# Reading the interface of a minibinder and an HTH protein

The target, an HTH cro/C1-type domain-containing protein: MTFAHSETAEHVRTTLGAILRRRREAGELGLADVAGPAQISVGFLSEVERGLKEISIERLLRVATALQTTVGDLYWELARELGAGEPLNAVSWEADPRVQLRRMSQSLDRDALRTVARFSTFLAMSESAPRKRPIGFLR

The starting minibinder, 73 residues long: SMEELYRRLLRRFADHGYMSEEDIEELMEDFRRMSRKSRIIITQLAIQLLLENGIITLAEFVEFMKEFPELAQ

Modelled complex:
Amino acid sequence: MTFAHSETAEHVRTTLGAILRRRREAGELGLADVAGPAQISVGFLSEVERGLKEISIERLLRVATALQTTVGDLYWELARELGAGEPLNAVSWEADPRVQLRRMSQSLDRDALRTVARFSTFLAMSESAPRKRPIGFLR
Amino acid sequence: SMEELYRRLLRRFADHGYMSEEDIEELMEDFRRMSRKSRIIITQLAIQLLLENGIITLAEFVEFMKEFPELAQ
């Protein structure tokens, strides 16, 4: 049944929107307080919060910044609410990268640390796209 | 299995030019040597990198997470 994927996408939008609204309200921020710094209209942000519009990663980055959080934290909260569970070592990607690396070193064996280094190399060698900044552990 | 999922994720990287087939096989060898905890963390990292670099959509991200709940624990 093909509607399952369409309903999943709508549910994802609605859930992300609810997360954004909840974080905005928890910070006691009005729509304009987020929309202005994020360089989007109040109307667009309102529609995103209601799940009526998709938001690009670029705009989401700016919204997350205005909410004093990260896109990584938002995505993991989204995954938790959609029943995917909680990450073993969820890490705030706005934290100091040196602290993140130290924490990851404590959690990862040698083969995993080598893999992290290789991913960093692959992404750096492909660095020609202006929006390929890691949001997570490498700011 | 988590190994099959990881290979699918590396394939997505390769299809977008980030790595070669030889790189995939070398990464899979390292993956097989990892502890279970490390494999989960690395798989989560791979999914996040695919999303952040625009290789997969948010809907695809959620589908990967739902298909393999061991990624949550």
């Amino acid at each position: 049944m093909t509607f399952a994927h369409s309903e999943t996408a709508e549910h994802v939008r609605t859930t992300l929107g609810a997360i954004l609204r909840r974080r905005r309200e928890a910070g006691e921020l009005g729509l304009a307080d987020v929309a202005g710094p994020a360089q989007i209209s109040v109307g667009f942000l309102s529609e995103v919060e209601r799940g009526l519009k998709e938001i690009s990663i670029e705009r989401l980055l700016r919204v997350a910044t205005a909410l004093q959080t990260t896109v990584g934290d938002l995505y993991w909260e989204l995954a938790r609410e959609l029943g995917a569970g909680e990450p073993l070592n969820a890490v705030s990607w706005e934290a100091d990268p040196r602290v993140q690396l130290r924490r990851m070193s404590q959690s990862l064996d040698r083969d995993a640390l080598r893999t992290v280094a290789r991913f960093s190399t692959f992404l750096a060698m492909s660095e020609s796209a202006p929006r390929k900044r890691p949001i997570g552990f490498l700011r | 299995s988590m190994e099959e999922l990881y290979r699918r994720l590396l394939r997505r990287f390769a299809d977008h030019g980030y790595m070669s087939e030889e790189d995939i096989e070398e990464l899979m060898e390292d993956f097989r040597r990892m502890s279970r905890k490390s494999r989960i963390i690395i798989t989560q990292l791979a999914i996040q990198l695919l999303l952040e670099n625009g290789i997969i959509t948010l809907a695809e991200f959620v589908e990967f997470m739902k298909e393999f709940p061991e990624l949550a624990q």

The site has two main parts. Along one target helix, the hydrophobic F119, F122 and L123 lie beside the charged D111, R114 and R118, and the binder's first three helices gather there. Binder helices 3 and 4 also cover a second surface around the target's V12, Y75, W76 and L82.

All structures and binding outcomes here come from prediction rather than measurement. Each variant is built on and compared with the reference, the best design so far, and its changes carry forward only if it does better.

## Side chains across the two surfaces

If we make L27->M, I40->M and Q44->M, does the binder lose grip on the target? No, its predicted grip stays about the same, and the starting design remains the reference. M40 still lies against the target's L88, and M44 against W76 and P87. M27 keeps the target's R118 and F122 and adds F119, which the binder's F13 now also reaches. Flexible methionine seems to do much the same job as the residues it replaces.

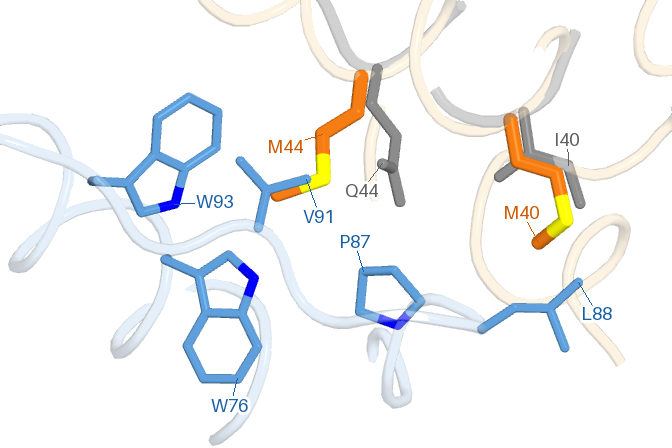
Q44->M and I40->M near the target's W76, P87 and L88, with old side chains gray, new ones orange and target residues blue. Dashes in these pictures mark polar contacts in a single prediction; some don't hold up in repeat predictions, and the text doesn't count them.

Is the variant with Y18->W, S38->H and L49->A a poorer binder? Yes, it is predicted to be far poorer. In the reference, S38 hydrogen-bonds to both backbone and side chain of the target's D109, while Y18 and L49 share the target's L123. Histidine may be too large for serine's place, and alanine offers less hydrophobic surface, but the variant has no reliable pose in which to check either idea.

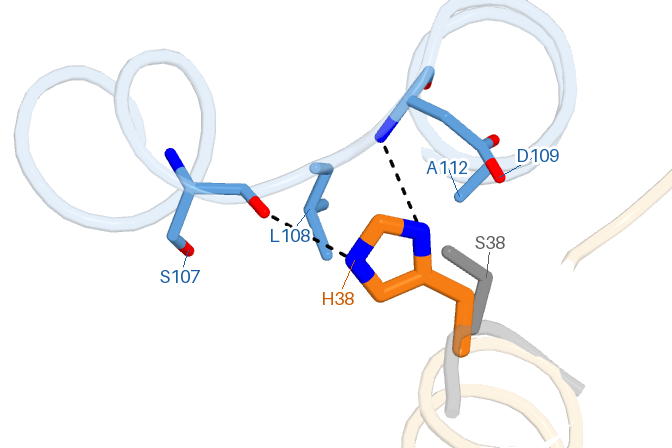
S38->H beside the target's S107, L108, D109 and A112.

How does the binder fare with L49->S, K66->A and A72->G? It is predicted to fare worse, and its placement becomes uncertain. L49 ordinarily covers the target's F119 and L123, K66 rests on the target's L82, and A72 only grazes a loop. A small polar serine seems a poor partner for that oily patch, though glycine could also loosen helix 4.

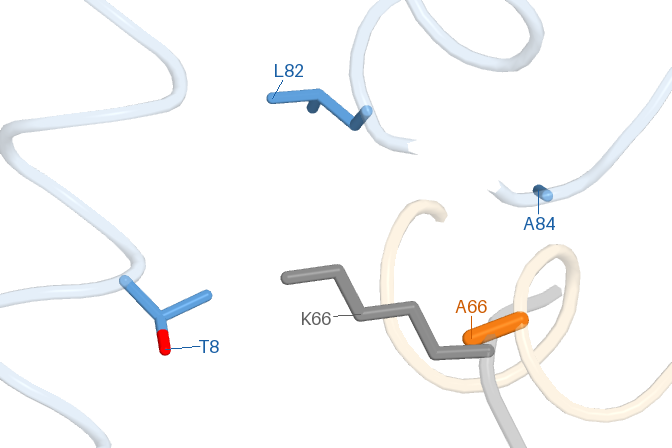
K66->A near the target's T8, L82 and A84, with the variant laid onto the reference pose.

Would a variant with M34->I, I42->M and A46->E beat the reference? Probably not; it is computed to fall short. M34 and I42 sit against the target's A112 and T115, and A46 against its F119. The new contacts cannot be trusted, but pressing a charged glutamate against a phenyl ring is plausibly costly.

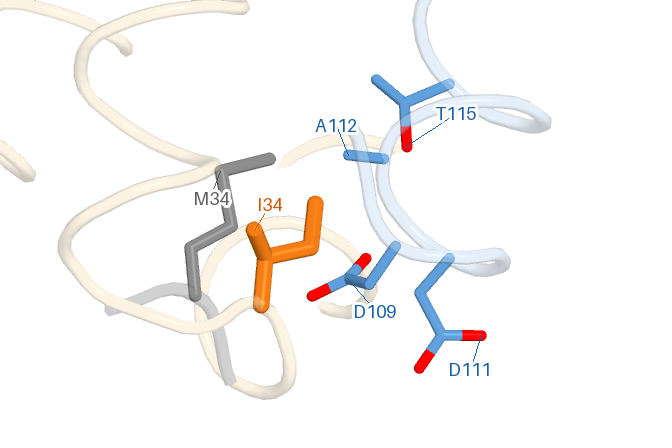
M34->I among the target's D109, D111, A112 and T115.

## The charged edge and the hydrophobic contacts beyond it

Do D30->S, S35->T and K37->Q loosen the grip? No, the modelled grip is about equal, so they are not kept. Serine removes both D30's salt bridge with the target's R114 and its unfavorable closeness to D111, effects that may cancel. T35 preserves the backbone hydrogen bond to the target's D109, and position 37 stays peripheral.

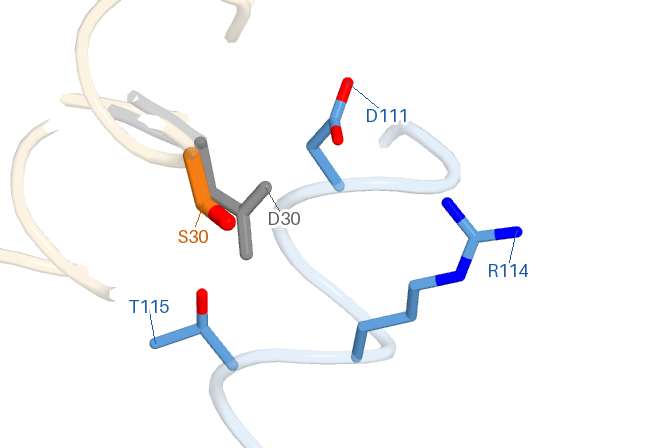
D30->S facing the target's D111, R114 and T115.

Do I42->M, M65->Y and A72->N make a poorer binder? Yes, the prediction is poorer, with no dependable pose. The reference fits I42 against the target's A112 and T115, and M65 against its W76 and A84, while A72 hardly participates. A rigid tyrosine may not fit where methionine bends, or position 42 may need its branched shape.

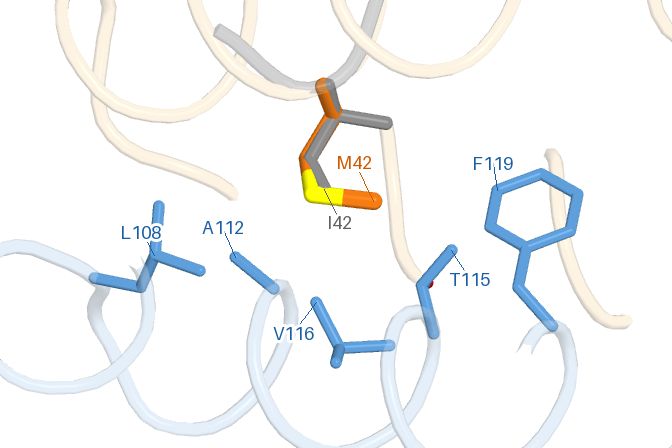
I42->M near the target's A112, T115, V116 and F119.

What comes of Y6->H, Q48->D and L58->F? Predicted binding is weaker. Beforehand, Y6 touches the target's F119, Q48 hydrogen-bonds to its W93, and L58 nestles among its V12, Y75 and L78. Aspartate may be too short and phenylalanine too bulky, though the new arrangement is too uncertain to tell.

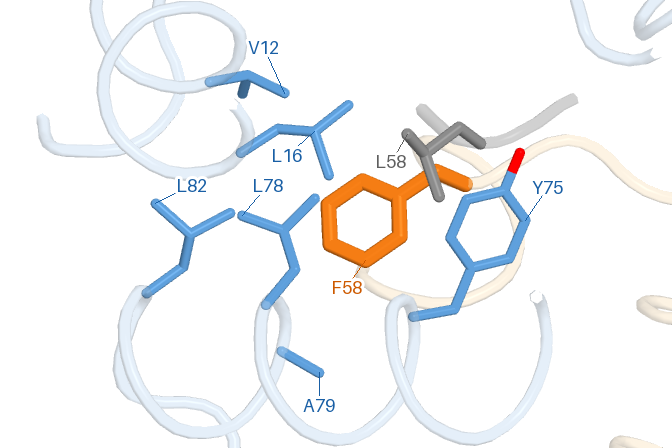
L58->F among the target's V12, L16, Y75 and L78.

Suppose we build L27->V, K37->L and Q48->R: does that beat the reference? Probably not; it is expected to trail, and it finds no clear seat on the target. Valine has less reach than L27, which spans the target's R118 and F122, and arginine may disrupt Q48's contact with the target's W93. K37 has little contact to lose.

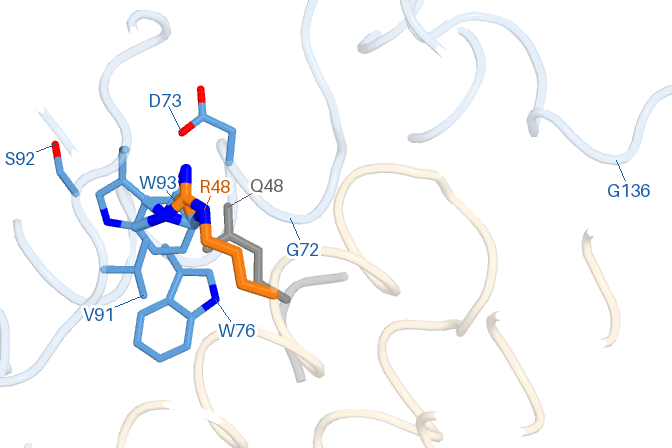
Q48->R near the target's W76, V91 and W93.

Would D30->Q, F61->H and V62->I cost the binder some grip? Yes, its computed grip loosens. The changes replace a salt-bridge partner of the target's R114 and hydrophobic partners of its Y75 and L82. Since an earlier variant tolerates losing that bridge, suspicion leans toward helix 4, especially the more polar histidine, but no trustworthy structure settles it.

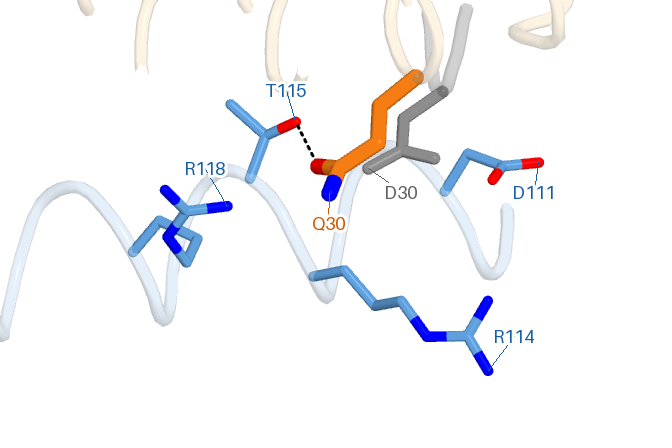
D30->Q beside the target's D111, R114 and R118.

Is the binder poorer with M19->Y, D23->N and E26->Y? Yes, it is predicted to be much poorer, with its position unresolved. In the reference, D23 and E26 both form salt bridges with the target's R118, and M19 leans on its F122. Neutralizing both acids probably leaves that arginine without a countercharge, and Y19 may add crowding.

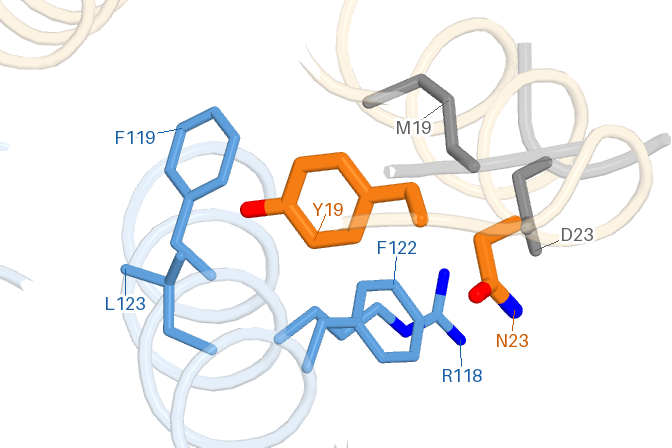
M19->Y and D23->N near the target's R118, F119 and F122.

## Helix 3 and its neighbors

How do L27->H, L49->Y and Q73->L fare together? They fare far worse in the prediction. L27 and L49 cover the target's F119, F122 and L123 between them, whereas Q73 merely brushes the surface. The variant cannot be placed with confidence, but rigid, partly polar rings may suit this patch less well than leucines do.

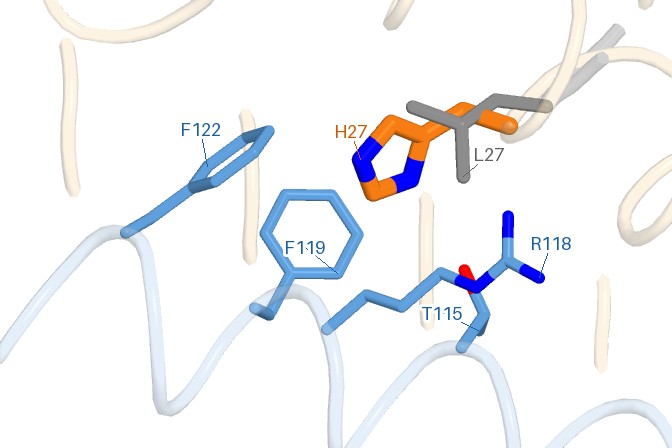
L27->H beside the target's T115, R118, F119 and F122.

Can E26->D, I41->P and K66->Q outdo the reference? Probably not; modelled binding declines and the pose is doubtful. I41 normally meets the target's L108, and proline, lacking a backbone NH, could distort helix 3 there. The shorter acid at 26 might also strain to reach the target's R118, and K66's contact with the target's L82 may change.

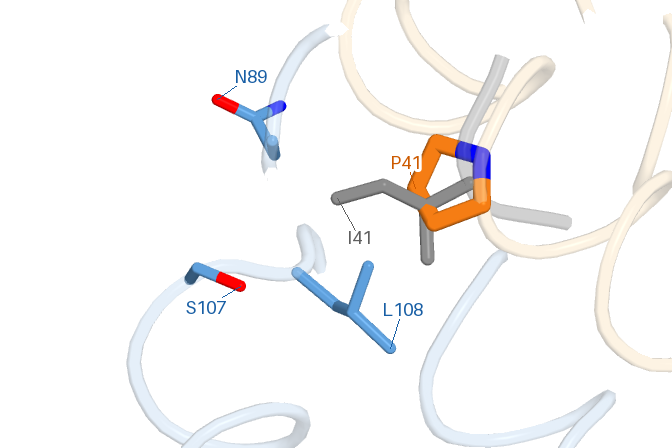
I41->P near the target's N89, S107 and L108.

With L49->R, L51->M and K66->H, does the grip slip? Yes, it is predicted to weaken. L51 and K66 ordinarily touch the target's Y75 and L82, respectively. With no firm picture of the variant, a reasonable suspect is the charge on R49, replacing a leucine that lies against the target's F119 and L123.

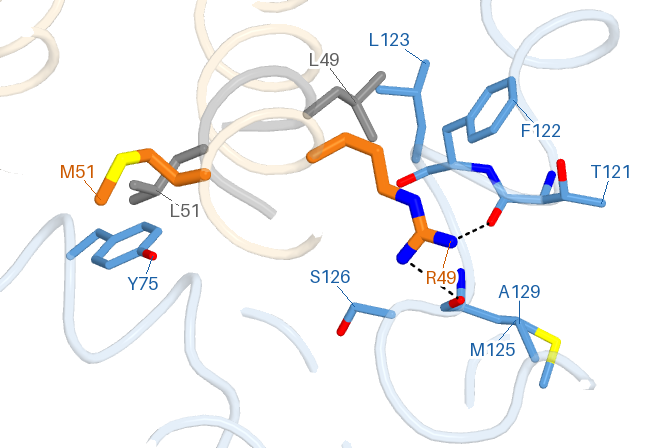
L49->R and L51->M with the target's Y75, F122, L123 and S126.

Does the combination R33->L, A46->L and L49->M bind more poorly? Yes, by computation it does, and its contacts are uncertain. Leucine cannot replace R33's salt bridge with the target's D111. A46 and L49 both abut the target's F119, so enlarging one and reshaping the other may spoil the fit even though both stay hydrophobic.

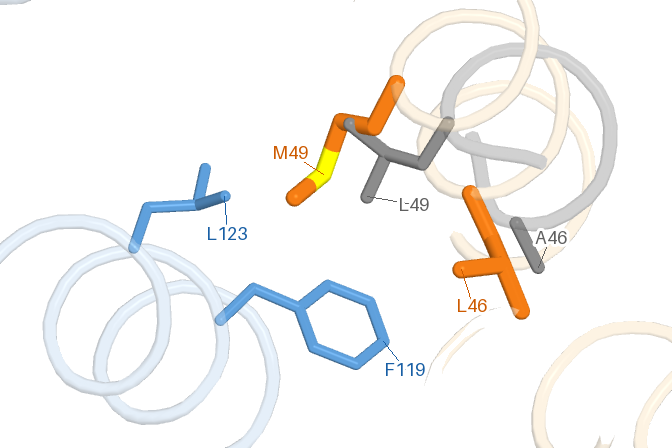
L49->M and A46->L beside the target's F119 and L123.

How does a variant with R33->L, Q48->R and V62->A compare? Its predicted binding is worse, without a well-defined pose. It gives up R33's bridge to the target's D111, replaces the glutamine bonded to the target's W93, and trims the valine against the target's L82. The first two changes each recur from a weaker variant, but neither is tested alone.

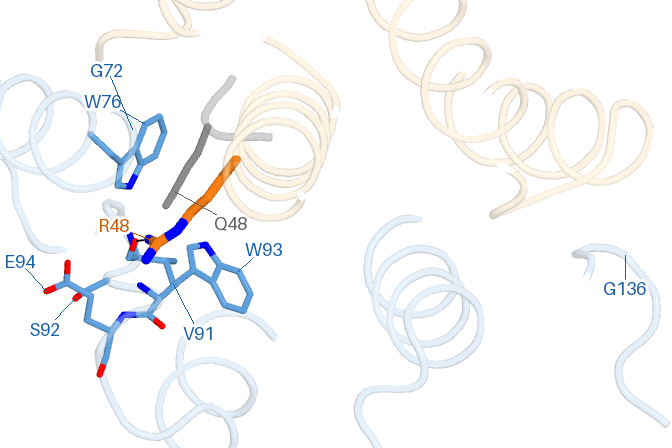
Q48->R with the target's W76, S92, W93 and E94.

Assuming we make D23->P, A46->I and E52->L, is the reference beaten? Probably not; the variant is computed to lag behind. Proline removes D23's salt bridge with the target's R118 and may disturb helix 2, while I46 could crowd the target's F119. E52 makes only glancing contact to begin with. The modelled complex is too unsure to separate these effects.

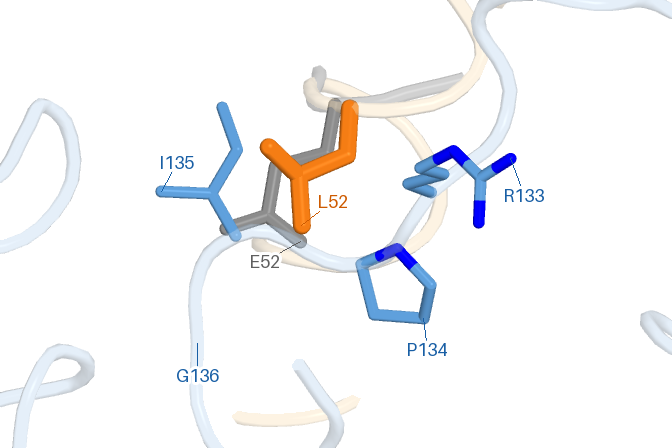
E52->L near the target's R133, P134 and I135, with the variant laid onto the reference pose.

## Helix 4 and the ends of helix 3

Would the binder lose grip with S38->Q, L58->Q and V62->T? Yes, a looser grip is predicted, and no convincing pose emerges. L58 and V62 together cover the target's V12, Y75, L78 and L82, where polar replacements would probably shed water for little return. Glutamine may also overshoot the hydrogen bonds that S38 makes to the target's D109.

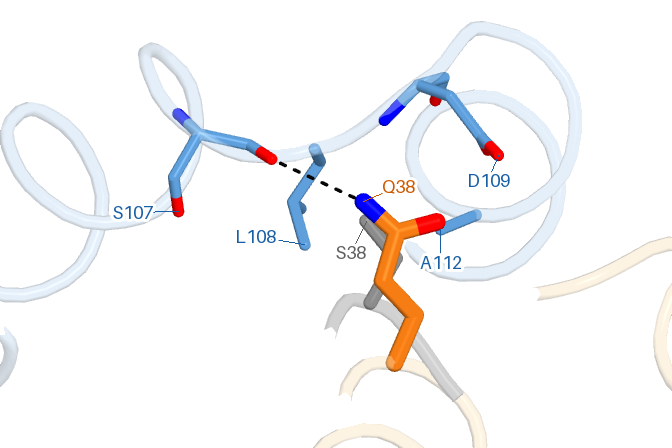
S38->Q beside the target's L108, D109 and A112.

Is the variant with N53->H, A59->V and P69->R a poorer binder? No, it is predicted to be a better one, and it becomes the reference with all three changes. N53 only skims the target's L123, whereas H53 rests against it. Neither A59 nor P69 has a steady partner, but V59 reaches the target's A9 and V12, and R69 hydrogen-bonds to the backbone of the target's G83 while lying along A84 and G85. The gain plausibly comes from extending the interface at underused positions, though no single change can claim it.

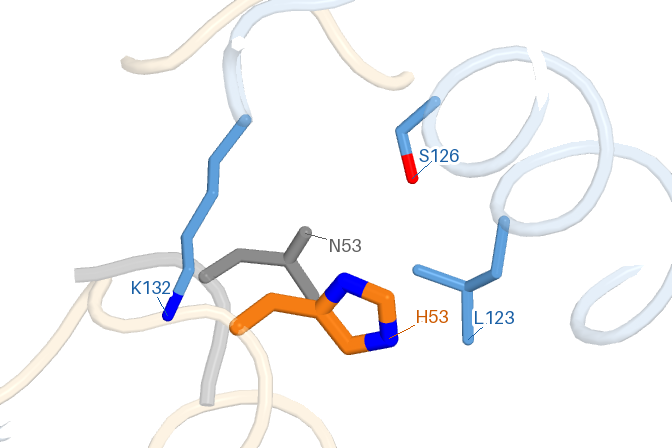
N53->H near the target's L123, S126 and K132.

How does this reference fare once we add L51->I, K66->F and F68->H? It is predicted to fare far better, and all three changes are kept. K66, which in this reference touches the target's F3 and A84, becomes a ring that also reaches M1, L82 and G83. I51 retains the target's Y75, and H68 largely withdraws from its L88.

Elsewhere, Q44 gains a hydrogen bond to the backbone of the target's E86, L45 reaches its V91, and V59 its H5. Meanwhile L27, A46 and R69 lose the target's T115, F119 and G85, respectively. Broader hydrophobic coverage by F66 is an attractive explanation, but the other changes and these shifts may share in the gain.

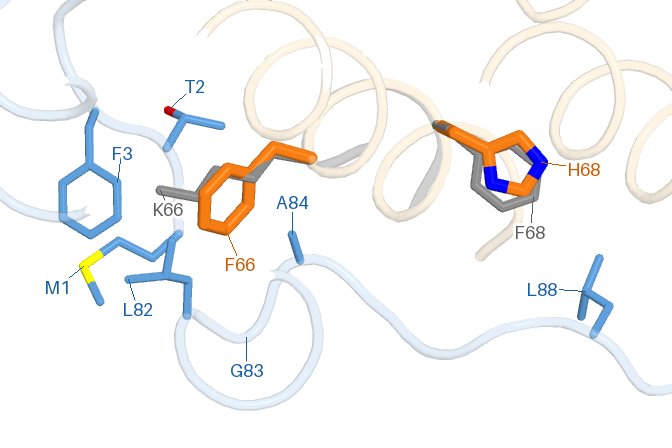
K66->F and F68->H with the target's M1, F3, L82, A84 and L88.

## The whole interface

The best design overall carries L51->I, N53->H, A59->V, K66->F, F68->H and P69->R. Its interface is confidently modelled, and it is predicted to bind far better than the starting design.

Its sequence: SMEELYRRLLRRFADHGYMSEEDIEELMEDFRRMSRKSRIIITQLAIQLLIEHGIITLVEFVEFMFEHRELAQ

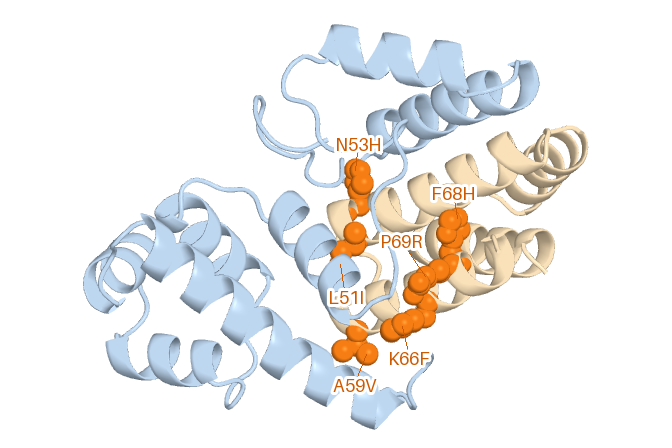
The final complex, with the target pale blue, the binder pale orange and the side chains that differ from the start as orange spheres.

So what does this target want? Because every variant combines changes, the preferences of single positions are inferences. On the target's F119, F122 and L123, the predictions favor a close-fitting, mostly hydrophobic cover from the binder's Y6, L10, Y18, M19, L27 and L49, with H53 alongside. Methionine is tolerated at 27, but every variant that replaces L49 is predicted to bind worse.

Along the polar edge, they favor acids at binder positions 23 and 26 for the target's R118, and a small hydrogen-bonding serine at 38 for its D109. Binder positions 30, 35 and 37 appear to accept some polar substitutions.

On the second surface, they favor nonpolar side chains at binder positions 51, 58, 61, 62 and 65. They also favor extending that cover with valine at 59 toward the target's first helix, phenylalanine at 66 among its M1, F3 and L82, and hydrogen bonds from the binder's Q44 and R69 to the backbone of the adjoining target loop.

The predictions argue against charged or small polar groups on the hydrophobic patches, extra bulk at binder positions 38 and 46, and new prolines in contacting helices. What they favor is keeping the established contacts while adding well-matched side chains around their margins.